# Tuning a minibinder against a Bacillus resolvase HTH domain-containing protein

The target was a Bacillus protein containing a resolvase helix-turn-helix (HTH) domain, and the sequence used may be only one domain of it. Its binding site was a largely helical surface of nonpolar side chains flanked by lysines.

Target sequence: MEKTRRKSKKNTNKKWDDICRQAAVLLEQGLRLKDICKQLDLDTNSLYRQLKSRGIYPLETQEIRIQKNKEKWDSFCEKAVVLQKLGMSYSKISKHLGCHTASLCTELKKRELN

Starting minibinder, 67 residues: SRMMRLRRAQRQLRRVLRIQAGYQAQVEPIINSPSGRDARRREELNDEIGKYLQQQLALERKIKALQ

Modelled complex:
């Protein structure tokens, strides 16, 4: 039982070694971590941790967080405009989206969609 | 498999969007109606739209995670 578990863990690390080697090449080519994860079908937090454990620190981690947040709000604002035109209040819209009404109003104002 | 789960989630999302659009189309003709009956109907339709919006958001997150 322990031999099987240790062998499985060792195989997982070898797989991550190969994945991180490929990811490092893609980083050197200028791909962002999020694009690498999409291309390799990987979870971003998992790849980041495995790269970090191997001394590879992607500089775009903050950029990825900012881009994910922008994409979220672009989508929320697009949906909010449609629902507002149907007569739904911002309070009700934000409840359905799962966000604060003040944040929704701010993000709509940024995009000049209010 | 991941690809099969992805395809199923994408198909479910298309169905949810179609249902949601159907309810939106029912709101359009009564959006400015002053009648109490239409006001109650709008509220019912908006609740349904909200329910399917929540399903849409969950499916979009699932699809993003499977990609």
């Amino acid at each position: 039982m322990e031999k099987t578990r240790r062998k499985s863990k060792k195989n997982t690390n070898k797989k991550w070694d190969d994945i991180c080697r490929q990811a490092a090449v893609l980083l050197e080519q200028g791909l962002r971590l999020k694009d690498i994860c999409k291309q390799l079908d990987l979870d971003t937090n998992s790849l980041y941790r495995q790269l970090k454990s191997r001394g590879i620190y992607p500089l775009e981690t903050q950029e990825i967080r900012i881009q994910k947040n922008k994409e979220k709000w672009d989508s929320f604002c697009e949906k909010a405009v449609v629902l507002q035109k149907l007569g739904m209040s911002y309070s009700k819209i934000s409840k359905h989206l799962g966000c604060h009404t003040a944040s929704l109003c701010t993000e709509l104002k940024k995009r000049e969609l209010n | 498999s991941r690809m099969m789960r992805l395809r199923r989630a994408q198909r479910q999302l298309r169905r949810v969007l179609r249902i949601q659009a159907g309810y939106q189309a029912q709101v359009e003709p009564i959006i400015n109606s002053p009648s109490g009956r239409d006001a109650r109907r709008r509220e019912e339709l908006n609740d349904e739209i909200g329910k399917y919006l929540q399903q849409q958001l969950a499916l979009e997150r699932k699809i993003k995670a499977l990609q």

On the binder's first helix, Q24, V27 and I31 rested against target L86. On its second, N46 met target M88, L53 lay against target K79, H96 and L97, and L57 touched target K79 and L97. Salt bridges joined binder E43 and D47 to target K92, and binder E60 to target K79.

All structures and outcomes here were computed, not measured, and may be mistaken. Each round mutated the best binder so far, called the parent sequence.

## Round 1

Annotation for Q24I/E43Q/L57Y: predicted to be strongly affinity-reducing. The variant could not be placed reliably on the target. E43Q removed a charge that had paired with target K92, and L57Y put a bulky ring where leucine had met target K79 and L97. Either may have hurt, as may the branched isoleucine beside target L86.

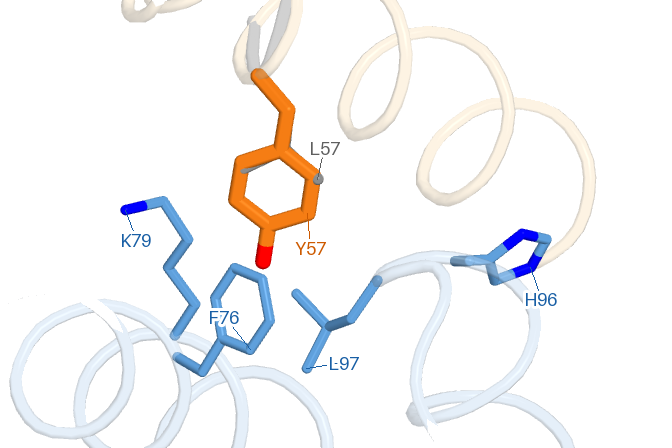
L57Y near target F76, K79, H96 and L97, with the old side chain gray, the new one orange and target residues blue. Each close-up shows one of several predicted models, with close polar atoms joined by dashes; the text counts only contacts that most of the models share.

## Round 2

Bottom line on Q24Y/E60T: much poorer predicted binding. No dependable complex emerged. Short, neutral threonine could not reproduce the salt bridge to target K79, and tyrosine may have been too large beside target L86.

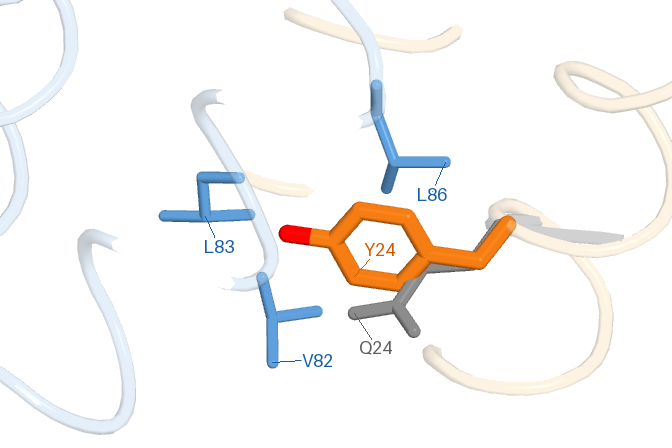
Q24Y with target V82, L83 and L86.

## Round 3

Relative to the parent sequence, P29A/I31N was predicted to benefit binding. Where I31 had leaned on target L86, N31 formed a hydrogen bond to that residue's backbone. Binder position 29 made no lasting contact before or after, though replacing proline may have steadied the first helix. Their contributions could not be separated, and both mutations were carried forward.

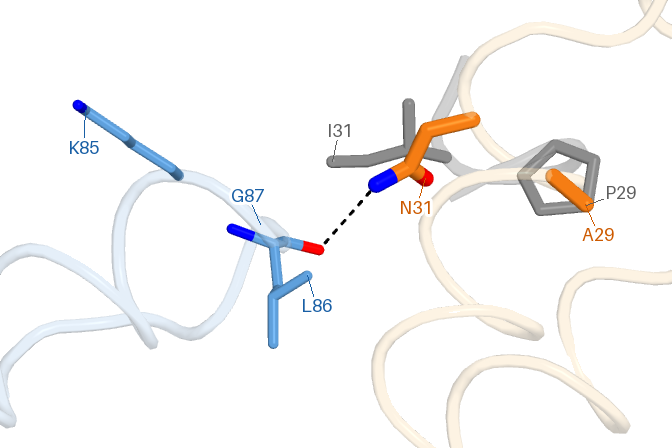
P29A/I31N with target K85, L86 and G87.

## Round 4

Should the binder carry E28P/N46S/Q56L, its affinity was expected to fall sharply. In the parent, E28 had touched target L86, N46 had met target M88, and Q56 had grazed target K79. The variant's placement was uncertain. Proline may have distorted the first helix, and serine offered less surface for packing.

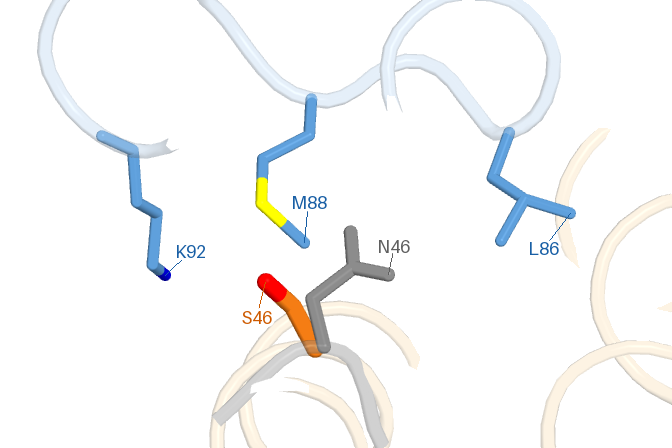
N46S with target L86, M88 and K92.

## Round 5

With Q24F/N31M, the binder was predicted to rank far below the parent sequence. No convincing bound arrangement was found. Methionine could not donate asparagine's hydrogen bond to the target L86 backbone, although nonpolar isoleucine had been accommodated there at the start. Crowding by the ring at binder position 24 was another possibility.

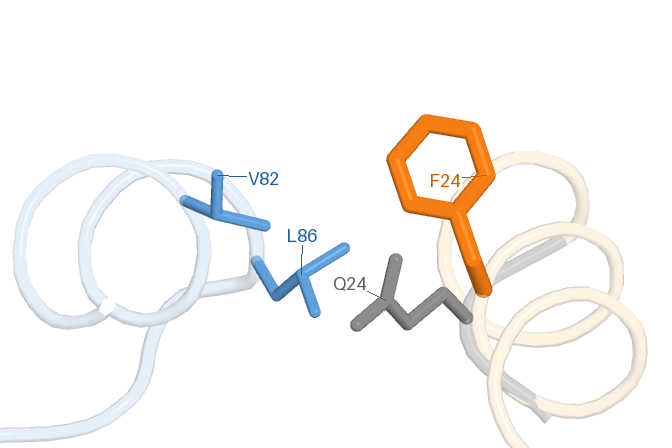
Q24F with target V82 and L86.

## Round 6

On this prediction, L53M/E60D would make binding much weaker. Both changes looked conservative, yet the binder lost its well-defined placement. Flexible methionine may have fitted target K79, H96 and L97 less snugly than leucine, and the shorter aspartate may have struggled to reach target K79.

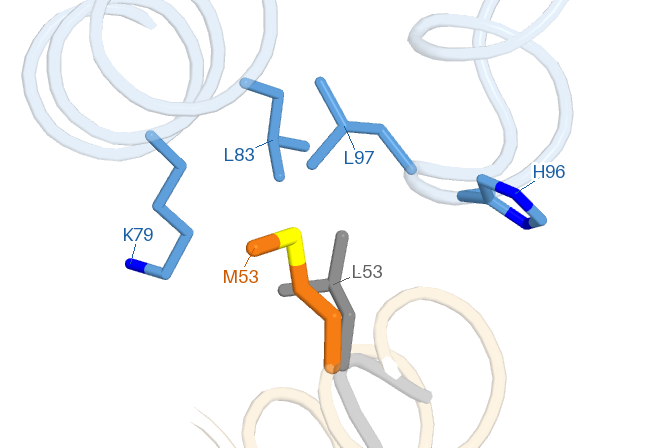
L53M with target K79, L83, H96 and L97.

## Round 7

The annotation for R5E/Y23L was roughly affinity-neutral, as modelled. Neither first-helix position held a consistent target contact before or after, which probably explained why even a charge reversal mattered little. The parent sequence stayed.

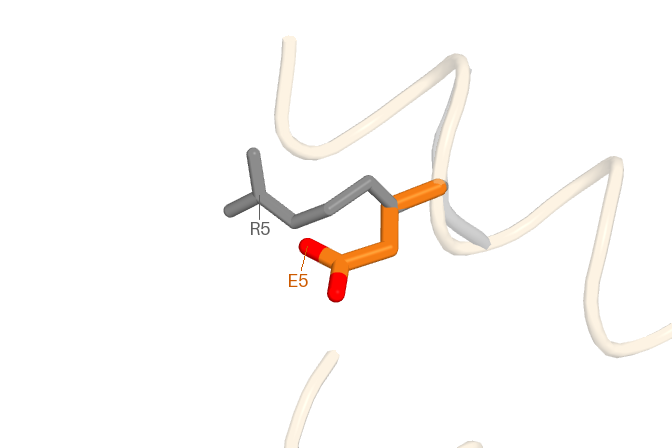
R5E, with no target residue near enough to draw.

## Round 8

The bottom line on G50S/L53M was far poorer computed binding. G50 had only brushed target H96, but with the helix passing close by, even serine might have crowded it. Methionine again replaced the leucine lying against target K79, H96 and L97. Without a trustworthy complex, neither mutation could be singled out.

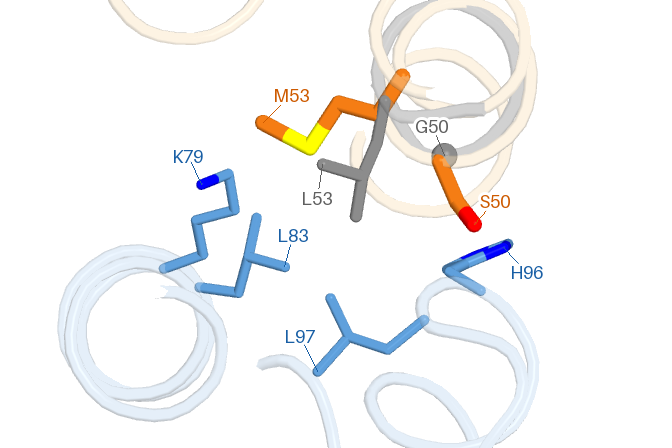
G50S/L53M with target K79, L83, H96 and L97.

## Round 9

Compared with the parent sequence, D47I/G50K was predicted to be highly detrimental to binding. The variant found no clear seat on the target. Isoleucine removed a salt-bridge partner of target K92, while lysine added bulk and positive charge near target H96, on a surface whose own lysines may have repelled it.

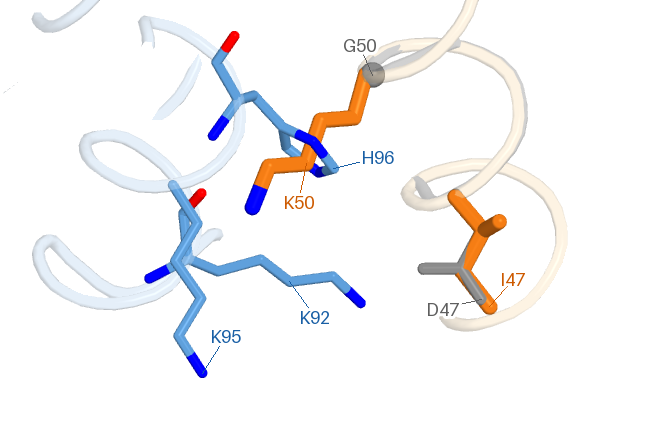
D47I/G50K with target K92, K95 and H96.

## Round 10

Were the binder to carry Q24A/E28L/D47W, its modelled affinity would drop steeply. Two side chains that had rested on target L86 changed, and a large neutral ring replaced an acid paired with target K92. Losing that pairing was a plausible cause, but the bound structure was too uncertain to tell.

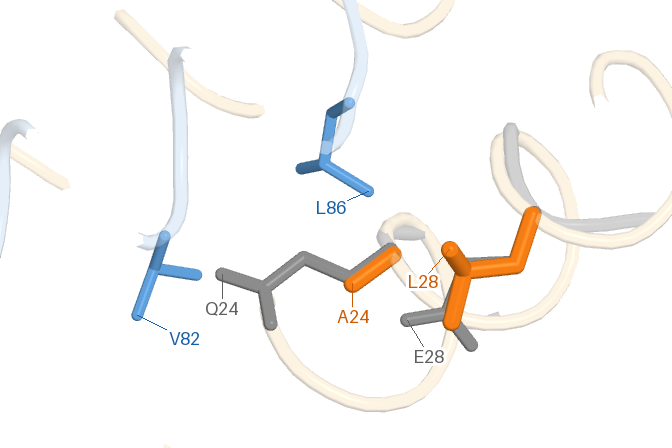
Q24A/E28L with target V82 and L86.

## Round 11

With N31I/N46W, the design ranked above the parent sequence in predicted binding. I31 gave up the hydrogen bond to target L86 and returned to packing against it. Whereas N46 had met only target M88, W46 spread over target G87, M88 and K92 and hydrogen-bonded to the target L86 backbone itself. Tryptophan's broad ring and NH donor may have more than repaid the lost bond. Both mutations entered the parent sequence.

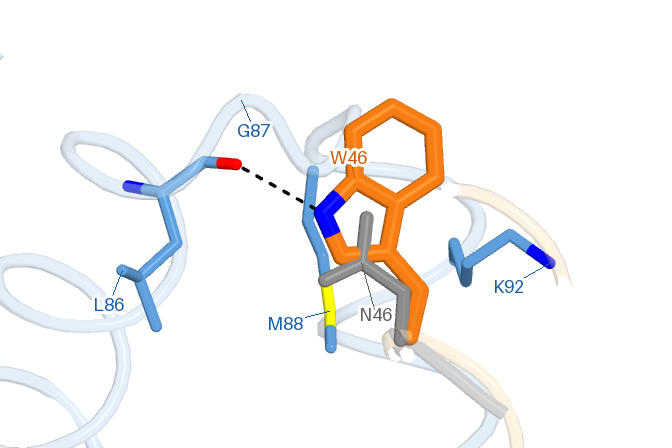
N46W with target L86, G87, M88 and K92.

## Round 12

By this prediction, Q24E/I31K would weaken binding greatly. E24 still lay against target L86, but K31 left it and merely skimmed target K85. Binder E28 also lost its contact with target L86. Lysine was probably a poor substitute for isoleucine beside a leucine and another positive charge.

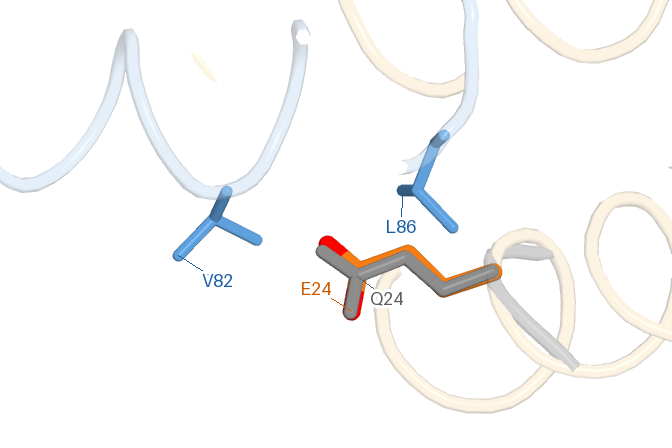
Q24E with target V82 and L86.

## Round 13

Annotation for Q24Y/L57W/E60Y: severely affinity-reducing, as computed. Large rings replaced side chains that had met target L86, K79 and L97, and the acid paired with target K79 was gone. No reliable binding geometry remained, perhaps because these positions lacked room for aromatics.

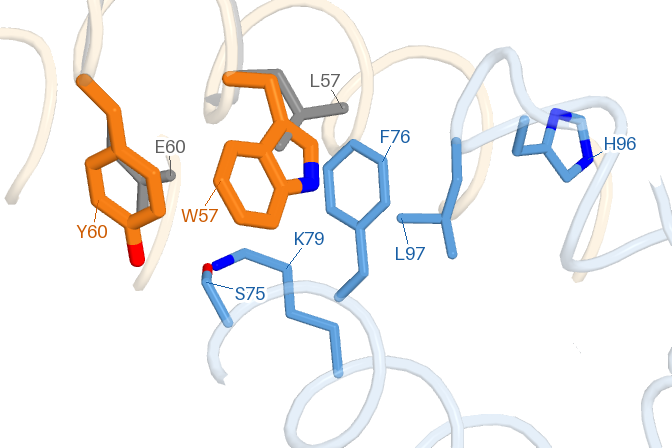
L57W/E60Y with target S75, F76, K79, H96 and L97.

## Round 14

Bottom line on G50S/Q56V/E60D: much poorer expected binding. The complex was again ill-defined. Serine may have crowded target H96, and aspartate shortened the reach toward target K79. Valine, replacing a glutamine that had grazed that lysine, is also less suited to helices.

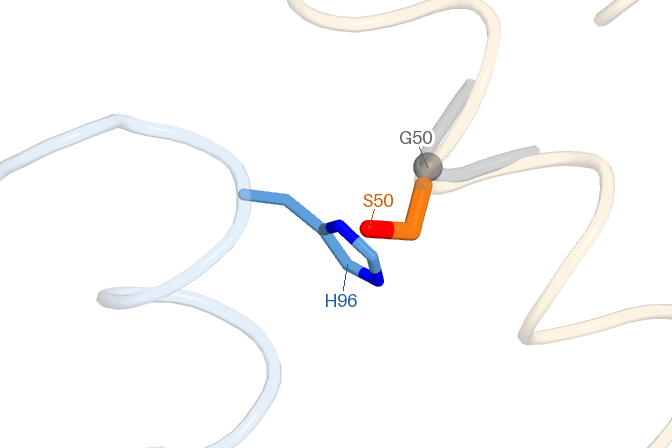
G50S with target H96.

## Round 15

Against the parent sequence, I31N/W46F/Q54K was modelled as beneficial for binding. N31 regained its hydrogen bond to the target L86 backbone. F46 lost tryptophan's hydrogen bond and its contact with target K92, but covered target L86, G87 and M88. Dividing hydrogen bonding and packing between two residues may have given a better fit, even though binder I49 no longer rested on target M88. K54, like Q54, only brushed target K95 and H96. All three mutations were carried forward.

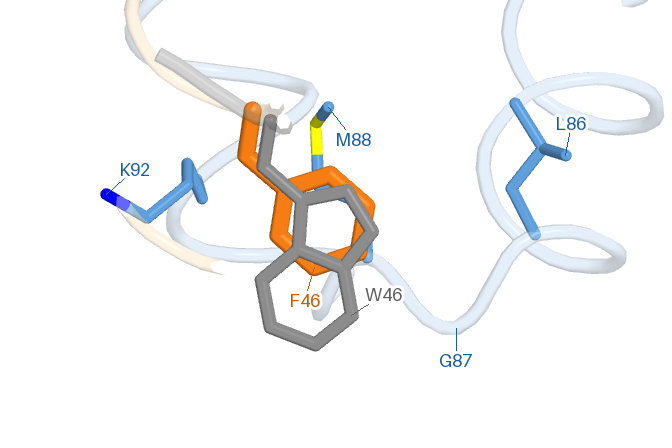
W46F with target L86, G87, M88 and K92.

## Round 16

Should the binder carry D47E/K54R, its affinity was predicted to hold about steady. E47 preserved the salt bridge to target K92, suggesting that either acid could serve. R54 gained a hydrogen bond to target H96, but the pair brought no evident benefit and was not kept.

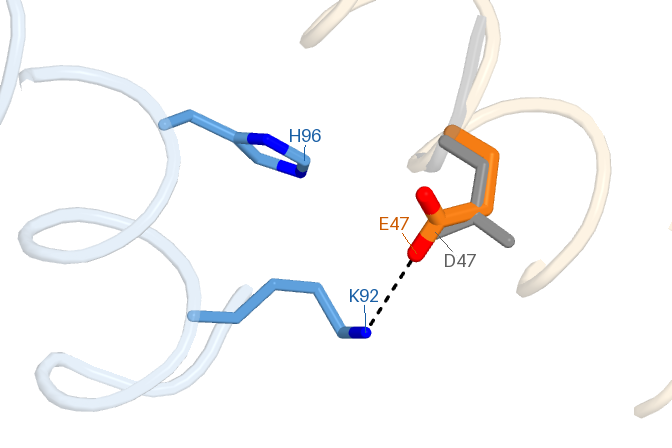
D47E with target K92 and H96.

## Round 17

With E28D/N31H, the binder was computed to rank below the parent sequence. The shorter D28 scarcely reached target L86, where E28 had packed. H31 lost the backbone hydrogen bond and held no stable contact. Both changes apparently loosened the fit around that leucine.

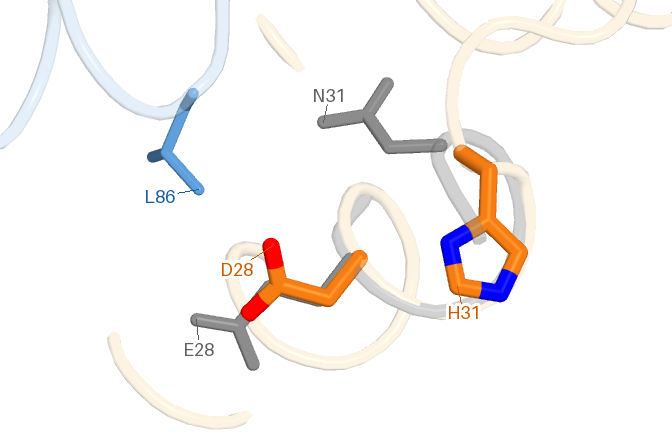
E28D/N31H with target L86.

## Round 18

On this prediction, L57A/E60M would make binding far weaker. L57 had nestled against target F76, K79 and L97, and E60 had paired with target K79, but neither replacement kept a lasting contact. Binder L53 also came away from target H96 and L97, suggesting that these second-helix contacts supported one another.

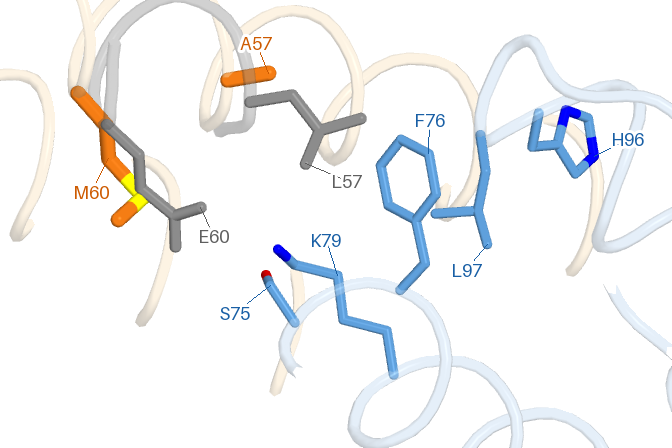
L57A/E60M with target S75, F76, K79, H96 and L97.

## Round 19

The predicted annotation for Q24A/D38L/E48L was essentially affinity-neutral. A24 still packed against target L86, so glutamine's amide seemed dispensable. Binder positions 38, in the loop, and 48, in the second helix, made no regular contact in either form. The parent sequence was retained.

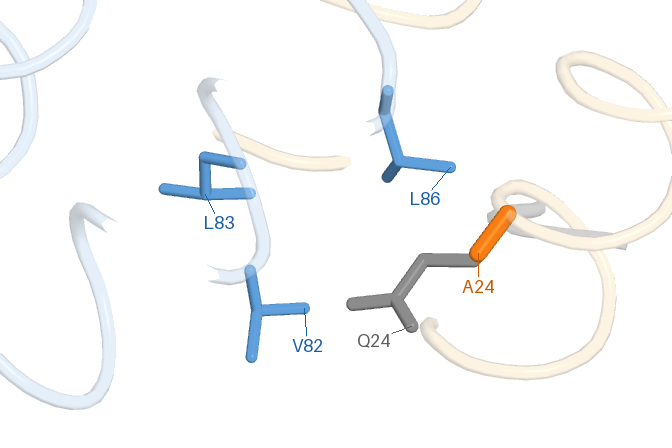
Q24A with target V82, L83 and L86.

## The final design and what the target wanted

The best design came from round 15 and differed from the start by P29A/I31N/N46F/Q54K. It was predicted to bind far better than the start, with a confidently modelled interface that included a salt bridge from binder K64 to target E71.

Final sequence: SRMMRLRRAQRQLRRVLRIQAGYQAQVEAINNSPSGRDARRREELFDEIGKYLKQQLALERKIKALQ

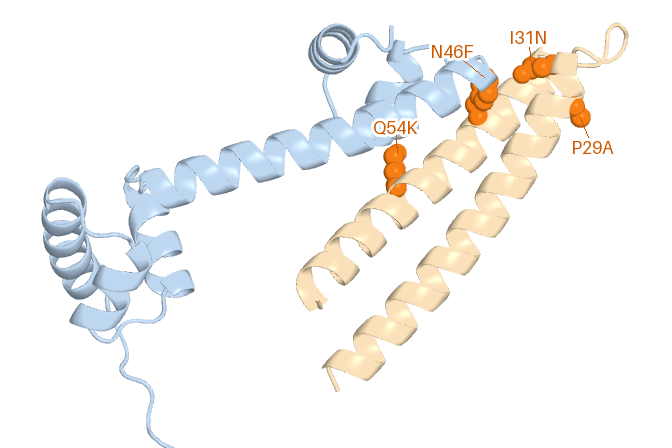
The final complex, with the target pale blue, the binder pale orange and side chains that differ from the start as orange spheres.

The predictions favored surrounding target L86 with binder Q24, V27 and E28, and donating a hydrogen bond to its backbone. They also favored an aromatic at binder position 46 over target G87 and M88. The best design paired N31 with F46, though W46 could supply both bond and ring. Along the second helix, they favored L53 and L57 on the patch around target L97, and acids facing the lysines: E43 and either acid at 47 for target K92, and E60 for target K79.

The predictions disfavored variants with aromatics at binder positions 24 or 57, lysine or histidine at 31, a side chain at G50, methionine at 53, a replaced E28, a neutralized salt-bridge acid or a shortened E60. Because every mutation arrived with others, these preferences were inferred from combinations.